# Designing a minibinder against PqqD

The target is coenzyme PQQ synthesis protein D (PqqD) from Micrococcus, possibly a single domain of it: MTALRRTHPVAQVLVDDPVCTVVAHVPAGRAVVLQGASEVIWHRLPAAEEPALGASQLAAELAQETGVDVVVLEQQVLDMAADLAEQGLVELL

The starting design is an 89-residue minibinder: LSAEEIAARHPFPLAELFANAAKGPPRVIKGPSDAEEYRKLPAEAVRRFADALKEVLEEHGEEFSEEEREEIRAWIEGLEEIVREMEAQ

The two are predicted to dock like this:
């Protein structure tokens, strides 16, 4: 039911050491350092001008790739999306 | 980068990333006032982030108020100062 999309405009850089993405929703005036699962989820989300992606669909894709229980993954996706939305990076629709 | 390329950057398989996900909150770096956090990144990464902010200002500056544009410029200037200090060491 929940659909996800990245906000606009964003500034981001990929950092190799430490492995992370530094990203900001520019009007919010703060940067967020994404590592691990949150970095992966961020880069899987559609851009602001693209159709939103269902959290269930993303969880299903991740389950197929990882073998992790889709119910567990959907909760993790929703939890991480809520954190990113609080930082102004993700729209929850 | 594609989603596969992003996943390949990590030292662990995706299953382990998600099995152990999110034990800590995301790290937030507030603008220029949080210089200590930016210094934990390589100077080159901070420079590229400042450049990314400049690109947003160039491409989307019309979408911001003048006050917001001034805040973004100050943010960029603060990041560039941080980079100069890091490179001076």
């Amino acid at each position: 039911m929940t659909a996800l999309r990245r906000t606009h405009p964003v500034a981001q850089v990929l950092v190799d050491d430490p492995v992370c993405t530094v990203v900001a929703h520019v009007p919010a005036g703060r940067a967020v350092v994404l590592q691990g699962a949150s970095e992966v989820i961020w880069h899987r989300l559609p851009a602001a001008e693209e159709p939103a992606l269902g959290a269930s669909q993303l969880a299903a894709e991740l389950a197929q790739e990882t073998g992790v229980d889709v119910v567990v993954l959907e909760q993790q996706v929703l939890d991480m999306a809520a954190d990113l939305a609080e930082q102004g990076l993700v729209e929850l629709l | 980068l594609s989603a596969e390329e992003i996943a390949a950057r990590h030292p662990f398989p995706l299953a382990e990333l998600f099995a152990n996900a999110a034990k800590g909150p995301p790290r937030v770096i507030k603008g220029p006032s949080d210089a200590e956090e930016y210094r934990k990144l390589p100077a080159e990464a901070v420079r590229r982030f400042a450049d990314a902010l400049k690109e947003v200002l160039e491409e989307h500056g019309e979408e911001f108020s003048e006050e917001e544009r001034e805040e973004i410029r100050a943010w960029i200037e603060g990041l560039e100062e941080i980079v100069r200090e890091m490179e001076a060491q």

The site spans both helices and strands of the target. The helices present hydrophobic residues such as Val40, Ile41, Leu62 and Leu73, along with the acidic Glu39 and Asp83. The strands offer a largely nonpolar surface that includes Ala11, Val13, Val22 and Ala24, bordered by loops carrying His8, Pro9 and Val26.

All structures and effects here come from computation, and none from experiment. Every substitution is in the binder, and each variant is compared with its parent, the best design up to that point.

## The strand surface and the helical pocket

Does p.His60Tyr reduce the binder's affinity for the target?

Prediction: No, it leaves affinity about as it is. In the binder's fourth helix, His60 rests against the target's His8 and Pro9 and hydrogen-bonds to His8. Tyrosine keeps the packing without the bond, which suggests that this bond contributes little. The starting design remains the parent.

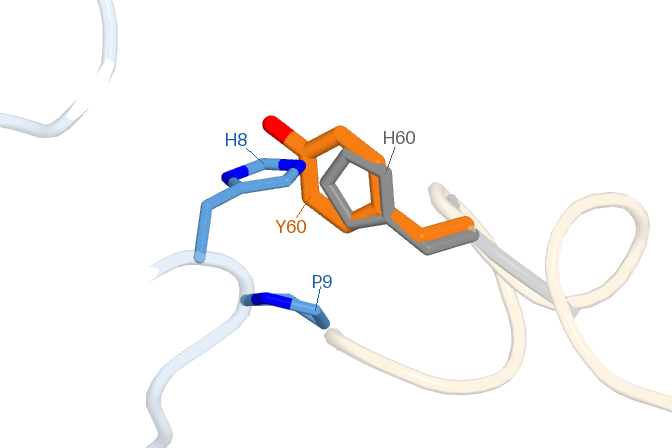
The p.His60Tyr substitution beside the target's His8 and Pro9, with the old side chain gray, the new one orange and target residues blue. These views use one predicted model apiece and draw its polar contacts as dashes; the text counts only contacts that most of the models share.

Does p.His10Leu/p.Arg48Tyr/p.Phe49Glu/p.Val56Ile weaken the interaction between the binder and the target?

Prediction: Yes, it weakens it greatly. The binder's Phe49, also in the fourth helix, covers the target's Ala11, Val13, Val22, Val23, Ala24 and Ala31, whereas glutamate reaches only Val13. Leu10 and Tyr48 give up hydrogen bonds to the target's Glu39 and Leu14 backbone, respectively, while Ile56 keeps its packing. A charge on a nonpolar surface is a plausible cause, though it is not tested alone.

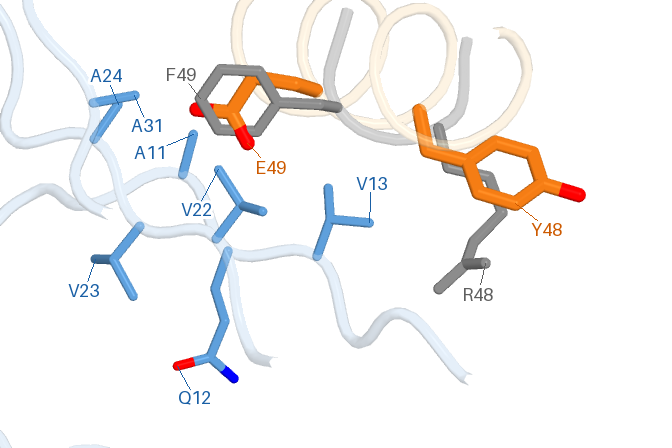
The p.Phe49Glu and p.Arg48Tyr substitutions with the target's Ala11, Val13, Val22 and Ala24.

Does p.Leu14Met/p.Leu17Ile/p.Glu63Gln/p.Ile72Val damage binding to the target?

Prediction: It doesn't; binding is stable. In the binder's second helix, Met14 trades the target's Val40 for Thr66, and Ile17 adds Ala37 to the existing Gly36 contact. The binder's Val72 stays on the target's Val26 and adds Pro27, while Gln63 remains peripheral. These conservative exchanges appear tolerated, and the parent stands.

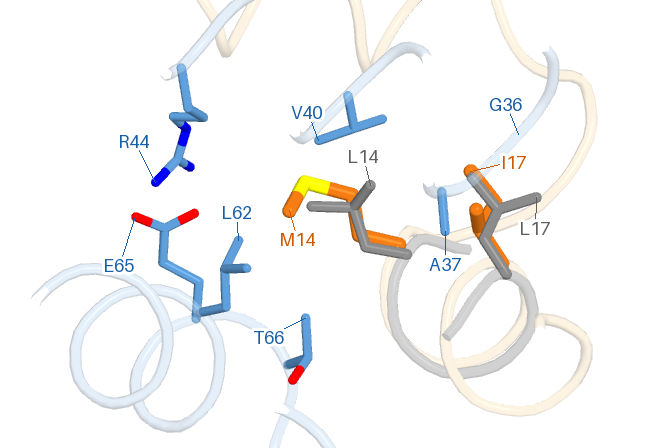
The p.Leu14Met and p.Leu17Ile substitutions near the target's Gly36, Ala37, Val40 and Thr66.

Is binding to the target enhanced by the p.Lys30Gln variant?

Prediction: No, it is essentially unaltered. Lysine and glutamine at this loop position both only graze the target's Gly29 and Arg30. Removing a positive charge near an arginine might seem helpful, but the contact is probably too slight to matter. The substitution is not kept at this step.

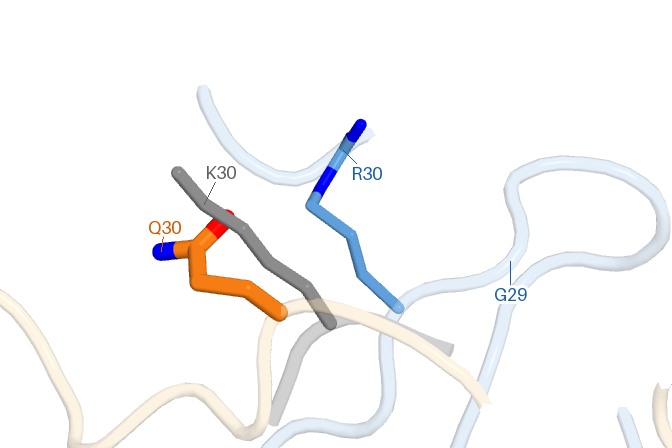
The p.Lys30Gln substitution next to the target's Gly29 and Arg30.

Does p.Ala3Lys/p.Arg9Glu/p.Phe18Trp/p.Pro26Val reduce the binder's affinity for the target?

Prediction: No, affinity stays about level, and the parent is unchanged. In the binder's first helix, Glu9 forfeits arginine's salt bridges to the target's Asp16 and Glu39, while Lys3 gains one to the target's Glu61 but sits near the like-charged Arg44. Trp18 occupies much the same pocket as phenylalanine, against the target's Ala37, Ile41, Leu62 and Leu73. The binder's Val26 moves from the target's Val32 and Asp83 to Leu34. Either the lost salt bridges matter little or gains elsewhere offset them.

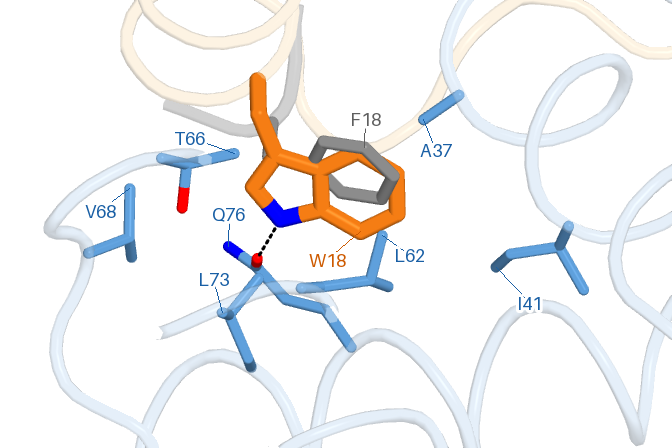
The p.Phe18Trp substitution among the target's Ala37, Ile41, Leu62, Leu73 and Gln76.

Does p.Arg9His/p.Ala15Arg/p.Arg27Leu/p.Phe49Pro weaken the interaction between the binder and the target?

Prediction: Yes, severely, and the complex can no longer be modelled reliably. In the parent, Arg9 pairs with target acids, Ala15 touches the target's Thr66, Arg27 runs alongside the target's Val33, and Phe49 covers the strands. Proline removes that aromatic ring and tends to disrupt helices, so it is a reasonable suspect, but there are no dependable new contacts to confirm this.

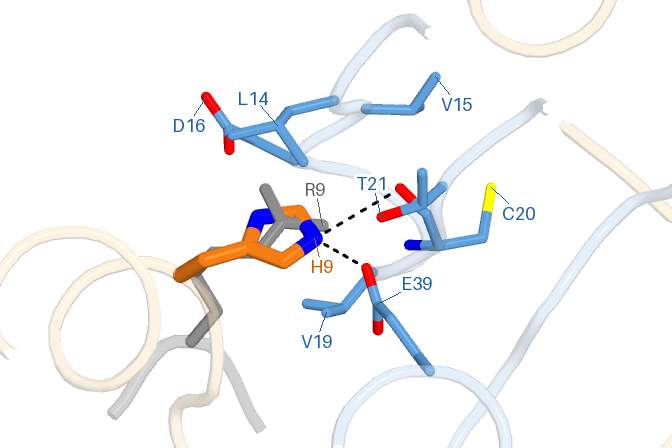
The p.Arg9His substitution with the target's Leu14, Asp16, Val19 and Glu39.

Does p.Ile29Ala/p.Phe49Ser/p.Ala52Leu/p.Glu63Asp damage binding to the target?

Prediction: It does; binding suffers badly, and the binder's placement is again uncertain. The variant shrinks Ile29, which lay on the target's Val33, and Phe49, which spanned the strands. It also enlarges Ala52 over the target's Ala11 and shortens the peripheral Glu63. Lost hydrophobic coverage may be responsible, although the individual effects cannot be separated.

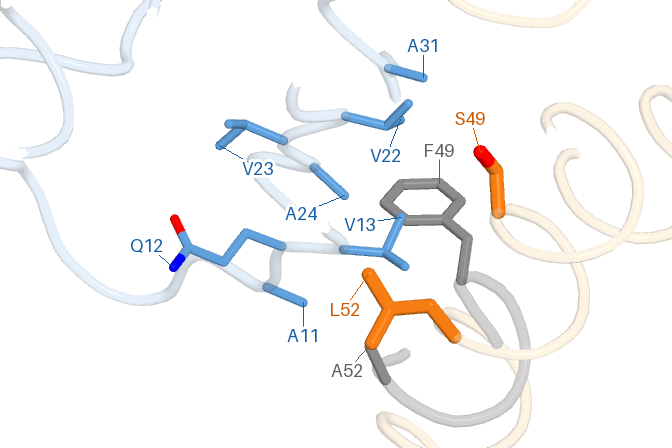
The p.Phe49Ser and p.Ala52Leu substitutions over the target's Ala11, Val13, Val22 and Ala24.

## Around the target's Glu39, Asp83 and His8

Is binding to the target enhanced by the p.His10Gln variant?

Prediction: Yes, it is enhanced. In the loop after the binder's first helix, His10 touches the target's Val19 and hydrogen-bonds to Glu39. Glutamine keeps the Glu39 bond, adds one to the target's Gly36 backbone and lies against Val40 instead of Val19. Its flexible amide side chain seems to satisfy the polar partners while also fitting the neighboring valine. This variant becomes the parent.

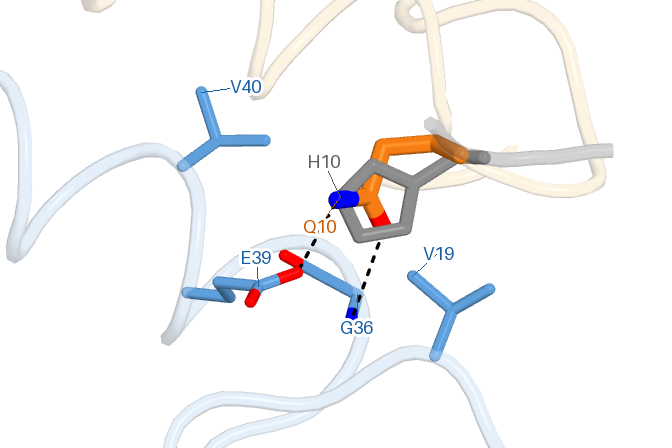
The p.His10Gln substitution with the target's Val19, Gly36, Glu39 and Val40.

Does p.Pro26Trp/p.Leu41Val/p.Ala52Met/p.Val56Phe reduce the binder's affinity for the target?

Prediction: Yes, it reduces it sharply. The binder's Trp26 spreads onto the target's Leu34, Ser38 and Met80, Met52 adds Gln12 and Val13, and Phe56 adds Val10. However, the binder's Val41 loses the target's Val22, Pro42 slips off Val15 and Asp17, and Phe49 leaves Ala11. The added bulk may displace contacts that already fit well.

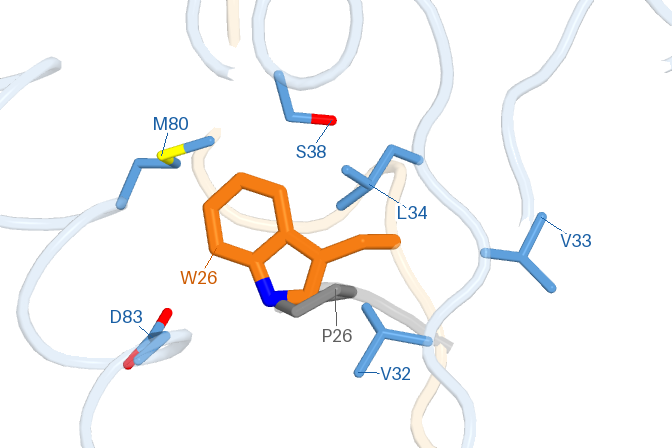
The p.Pro26Trp substitution against the target's Val32, Leu34, Ser38, Met80 and Asp83.

Does p.Pro26Arg weaken the interaction between the binder and the target?

Prediction: No, the interaction is essentially unaffected. Arginine at this loop position keeps proline's contacts with the target's Val32 and Asp83 and forms a salt bridge to Asp83. Water competes for charged groups, which may be why the pairing brings no clear gain. Proline stays.

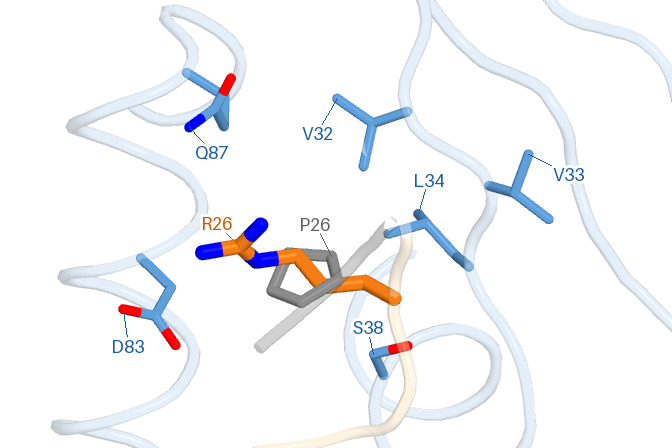
The p.Pro26Arg substitution beside the target's Val32 and Asp83.

Does p.Glu63Met damage binding to the target?

Prediction: It doesn't; binding holds steady. In the binder's fourth helix, Glu63 only brushes the target's His8 and Pro9, while methionine settles against both. As with position 60, this edge seems fairly indifferent to the change, and the parent is retained.

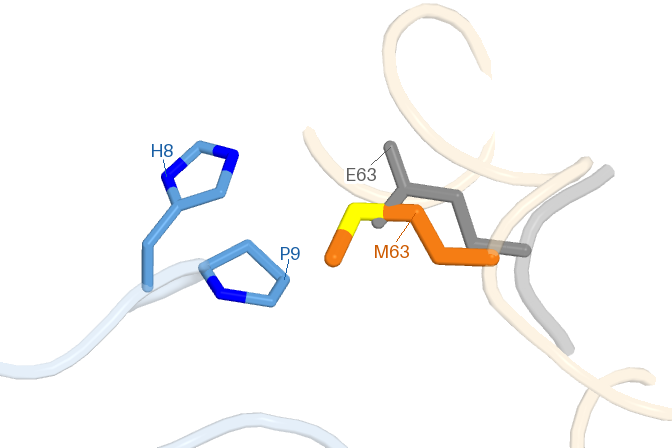
The p.Glu63Met substitution next to the target's His8 and Pro9.

## The hydrophobic patches and the loop between them

Is binding to the target enhanced by the p.Gln10Leu/p.Phe18Thr/p.Val28Ile/p.Phe49Tyr variant?

Prediction: No, it is greatly diminished. The binder's Leu10 cannot make glutamine's side-chain hydrogen bonds, and Thr18 vacates the helical pocket, touching only the target's Val72 and Gln76. Tyr49 loses the target's Val23 and Ala24, while Ile28 keeps valine's contacts with the target's Arg30 and Gln87. With several regions disturbed together, the loss cannot be assigned to tyrosine or any other single change.

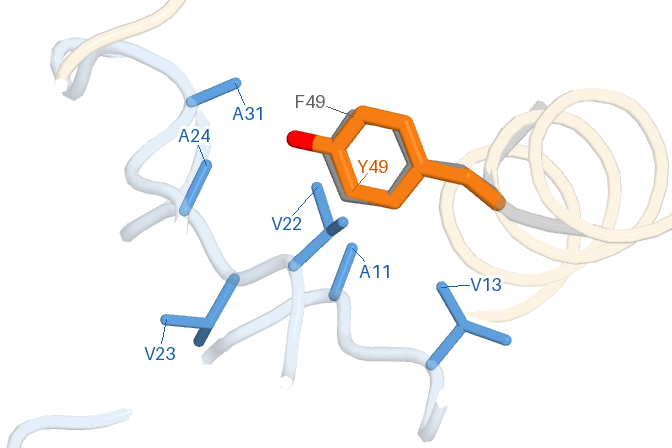
The p.Phe49Tyr substitution over the target's Ala11, Val13, Val22, Val23, Ala24 and Ala31.

Does p.Pro25Val/p.Arg48Leu/p.Ala52His/p.Leu53Ile reduce the binder's affinity for the target?

Prediction: No, it leaves affinity much the same. The binder's Leu48 stays on the target's Val13 but drops arginine's hydrogen bond to the Leu14 backbone, while His52 gains one to the target's Gln12 backbone. Ile53 loosens from the target's Ala11, and Val25 loses proline's faint contact with Asp83. Gains and losses may balance, and none of these substitutions is carried forward.

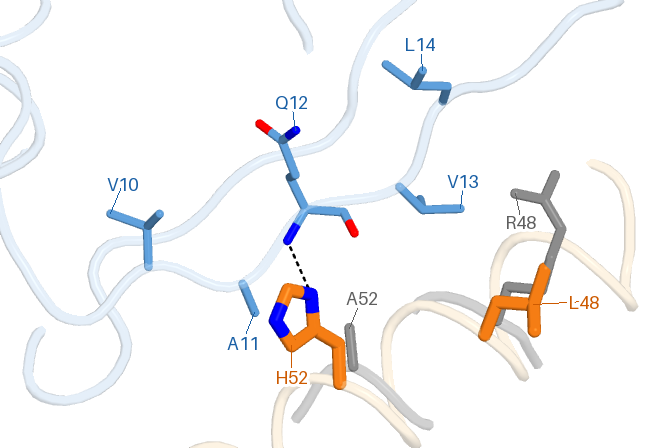
The p.Ala52His and p.Arg48Leu substitutions along the target's Ala11, Gln12, Val13 and Leu14.

Does p.Ala21Pro/p.Lys23Glu/p.Lys30Gln/p.Gly61Arg weaken the interaction between the binder and the target?

Prediction: No, the interaction tightens. In the loop after the binder's second helix, Pro21 rests on the target's Gln76, which alanine only skimmed. Nearby, the binder's Pro25 now meets the target's Asp83, and Pro26 adds Leu34 and Met80. Glu23 and Arg61 have no lasting target contact, and Gln30, neutral by itself earlier, has very little. Proline may stiffen the loop in a useful shape, and replacing glycine may steady the fourth helix, but neither idea is tested alone. All four substitutions pass into the new parent.

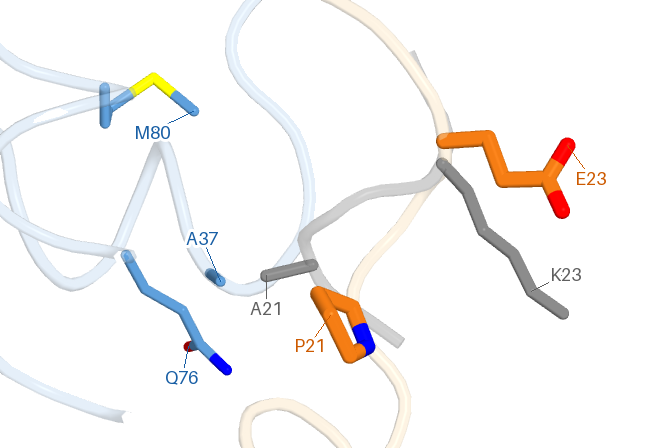
The p.Ala21Pro and p.Lys23Glu substitutions with the target's Ala37, Gln76 and Met80.

## The target's Gly36–Val40 stretch and Val26 patch

Does p.Gln10Ala damage binding to the target?

Prediction: It does; binding suffers. Alanine is too short to reproduce glutamine's hydrogen bonds to the target's Gly36 and Glu39 or its contact with Val40. Because nothing else is substituted, this is good evidence that the glutamine side chain contributes in the model.

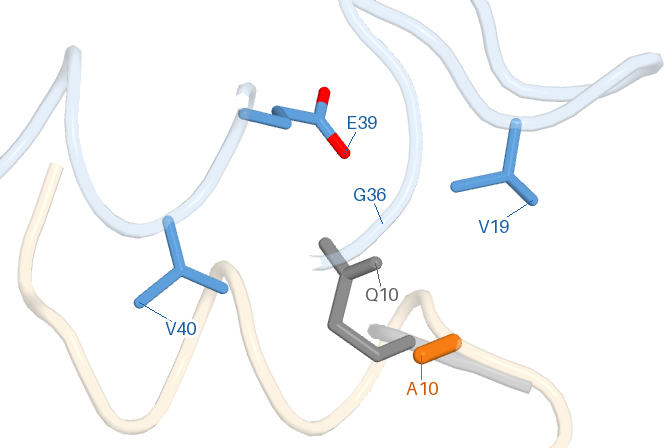
The p.Gln10Ala substitution near the target's Gly36, Glu39 and Val40.

Is binding to the target enhanced by the p.Val56Tyr variant?

Prediction: No, it is diminished. In the binder's fourth helix, tyrosine keeps valine's contacts with the target's Pro9, Ala11 and Val26, adds Val10 and hydrogen-bonds to the Pro9 backbone. Yet the binder's Phe49 loses the target's Ala11, as it did in the variant containing Phe56, and Gln10 loses its bond to the target's Gly36. A large ring here may shift the binder enough to outweigh the local gains.

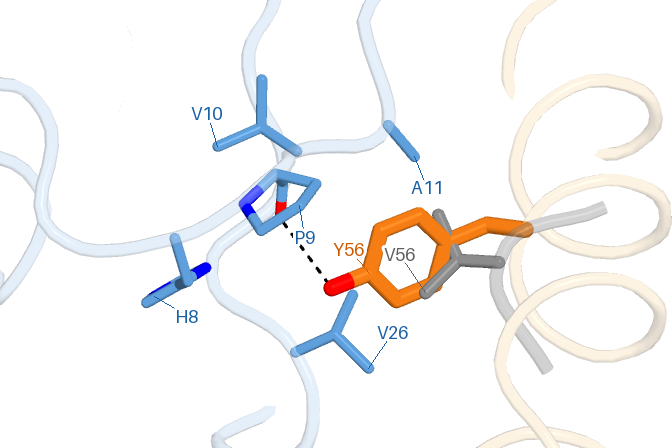
The p.Val56Tyr substitution against the target's Pro9, Val10, Ala11 and Val26.

Does p.Leu17Thr/p.Val28Met/p.Tyr38Leu/p.Ile72Trp reduce the binder's affinity for the target?

Prediction: Yes, it reduces it substantially. The binder's Thr17 and Met28 retain their predecessors' contacts, and Leu38 loses only a marginal one. In the fifth helix, Trp72 adds the target's Ala24 and a bond to the Pro27 backbone. Elsewhere, the binder's Pro21 and Pro25 come away from the target's Gln76 and Asp83. These shifts do not readily explain so large a drop.

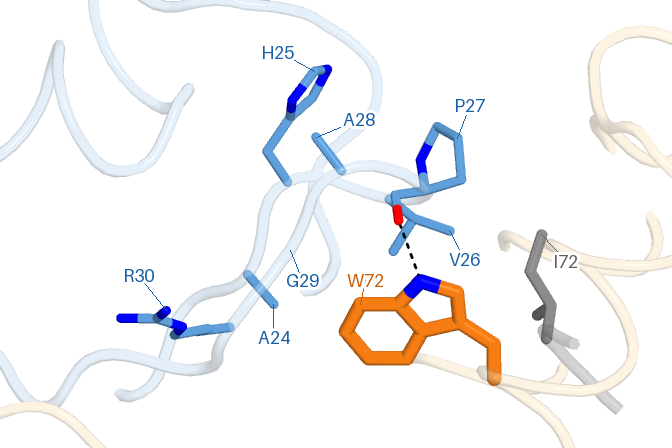
The p.Ile72Trp substitution beside the target's Ala24, Val26 and Pro27.

Does p.Gln10Tyr weaken the interaction between the binder and the target?

Prediction: Yes, it weakens it. Like glutamine, tyrosine hydrogen-bonds to the target's Gly36 backbone and Glu39, but it lies against Val19 and Gly36 instead of Val40. The binder's Pro21 also loses the target's Gln76. The bonds alone are apparently not enough, and the size and fit of the side chain making them seem to matter too.

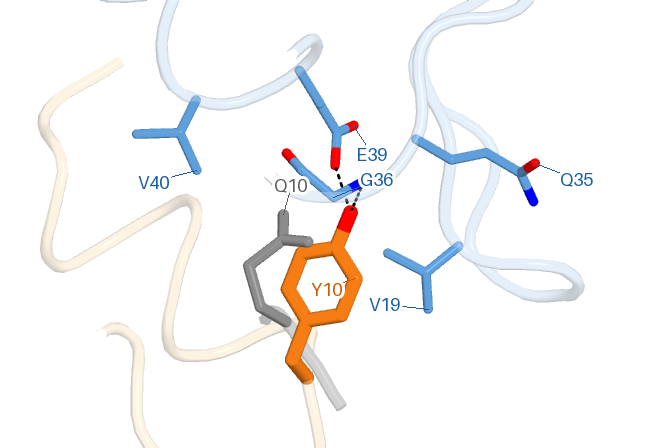
The p.Gln10Tyr substitution with the target's Val19, Gly36, Glu39 and Val40.

Does p.Gln10Ala/p.Leu41Arg/p.Leu53Phe/p.Val56Ala damage binding to the target?

Prediction: It does; binding suffers heavily. The binder's Ala10, already unfavorable alone, again loses glutamine's contacts. Arg41 leaves the target's Val22 for Val15, and Ala56 keeps the target's Val26 but loses Pro9 and Ala11. Phe53 extends to the target's Ala24 and Val26, which is evidently too little to compensate.

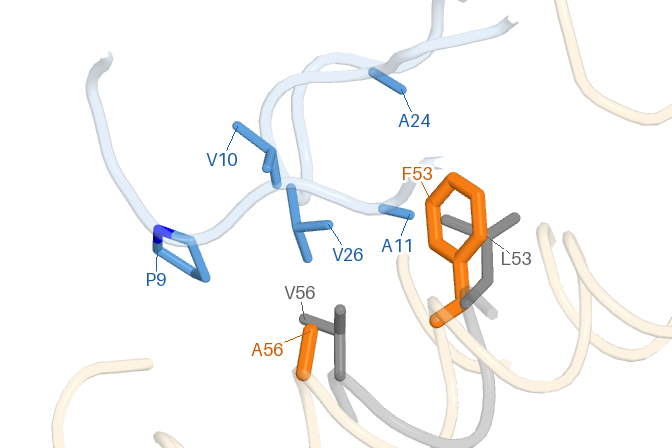
The p.Val56Ala and p.Leu53Phe substitutions over the target's Pro9, Ala11, Ala24 and Val26.

## The interface as a whole

The best design carries p.His10Gln/p.Ala21Pro/p.Lys23Glu/p.Lys30Gln/p.Gly61Arg. It is predicted to bind far better than the starting design, and its interface is modelled with confidence.

Its sequence is: LSAEEIAARQPFPLAELFANPAEGPPRVIQGPSDAEEYRKLPAEAVRRFADALKEVLEEHREEFSEEEREEIRAWIEGLEEIVREMEAQ

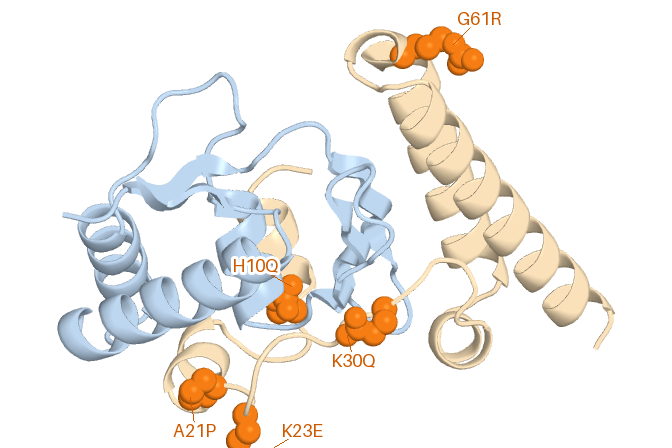
The whole final complex, with the target pale blue, the binder pale orange and the side chains that differ from the start shown as orange spheres.

The predictions favor a binder that covers the target's hydrophobic surfaces on both sides: Phe49 on the strands around Val13, Val22 and Ala24, and Phe18 in the helical pocket lined by Ile41, Leu62 and Leu73. Every variant that replaces Phe49 fares far worse, though always with other substitutions present. Position 18 appears to suit a large aromatic, since tryptophan occupies the pocket and threonine does not. Between these patches, the binder's Arg27 and Ile29 pair backbone to backbone with the target's Val33 and Ala31.

The clearest individual preference is for glutamine at binder position 10, where it bonds to the target's Gly36 and Glu39 and fits against Val40. Histidine, alanine and tyrosine are all predicted to do less well. At position 56, the predictions favor compact valine over tyrosine. They also favor Pro21, Glu23, Gln30 and Arg61 as a set, and every variant that gives up the contact between the binder's Leu41 and the target's Val22 does poorly.

Extra contacts at binder positions 26 and 63 bring no predicted gain by themselves. The changes to avoid, on this evidence, are stripping away the aromatic anchors, losing the fit of Gln10, and adding bulk that makes new contacts at the expense of existing ones.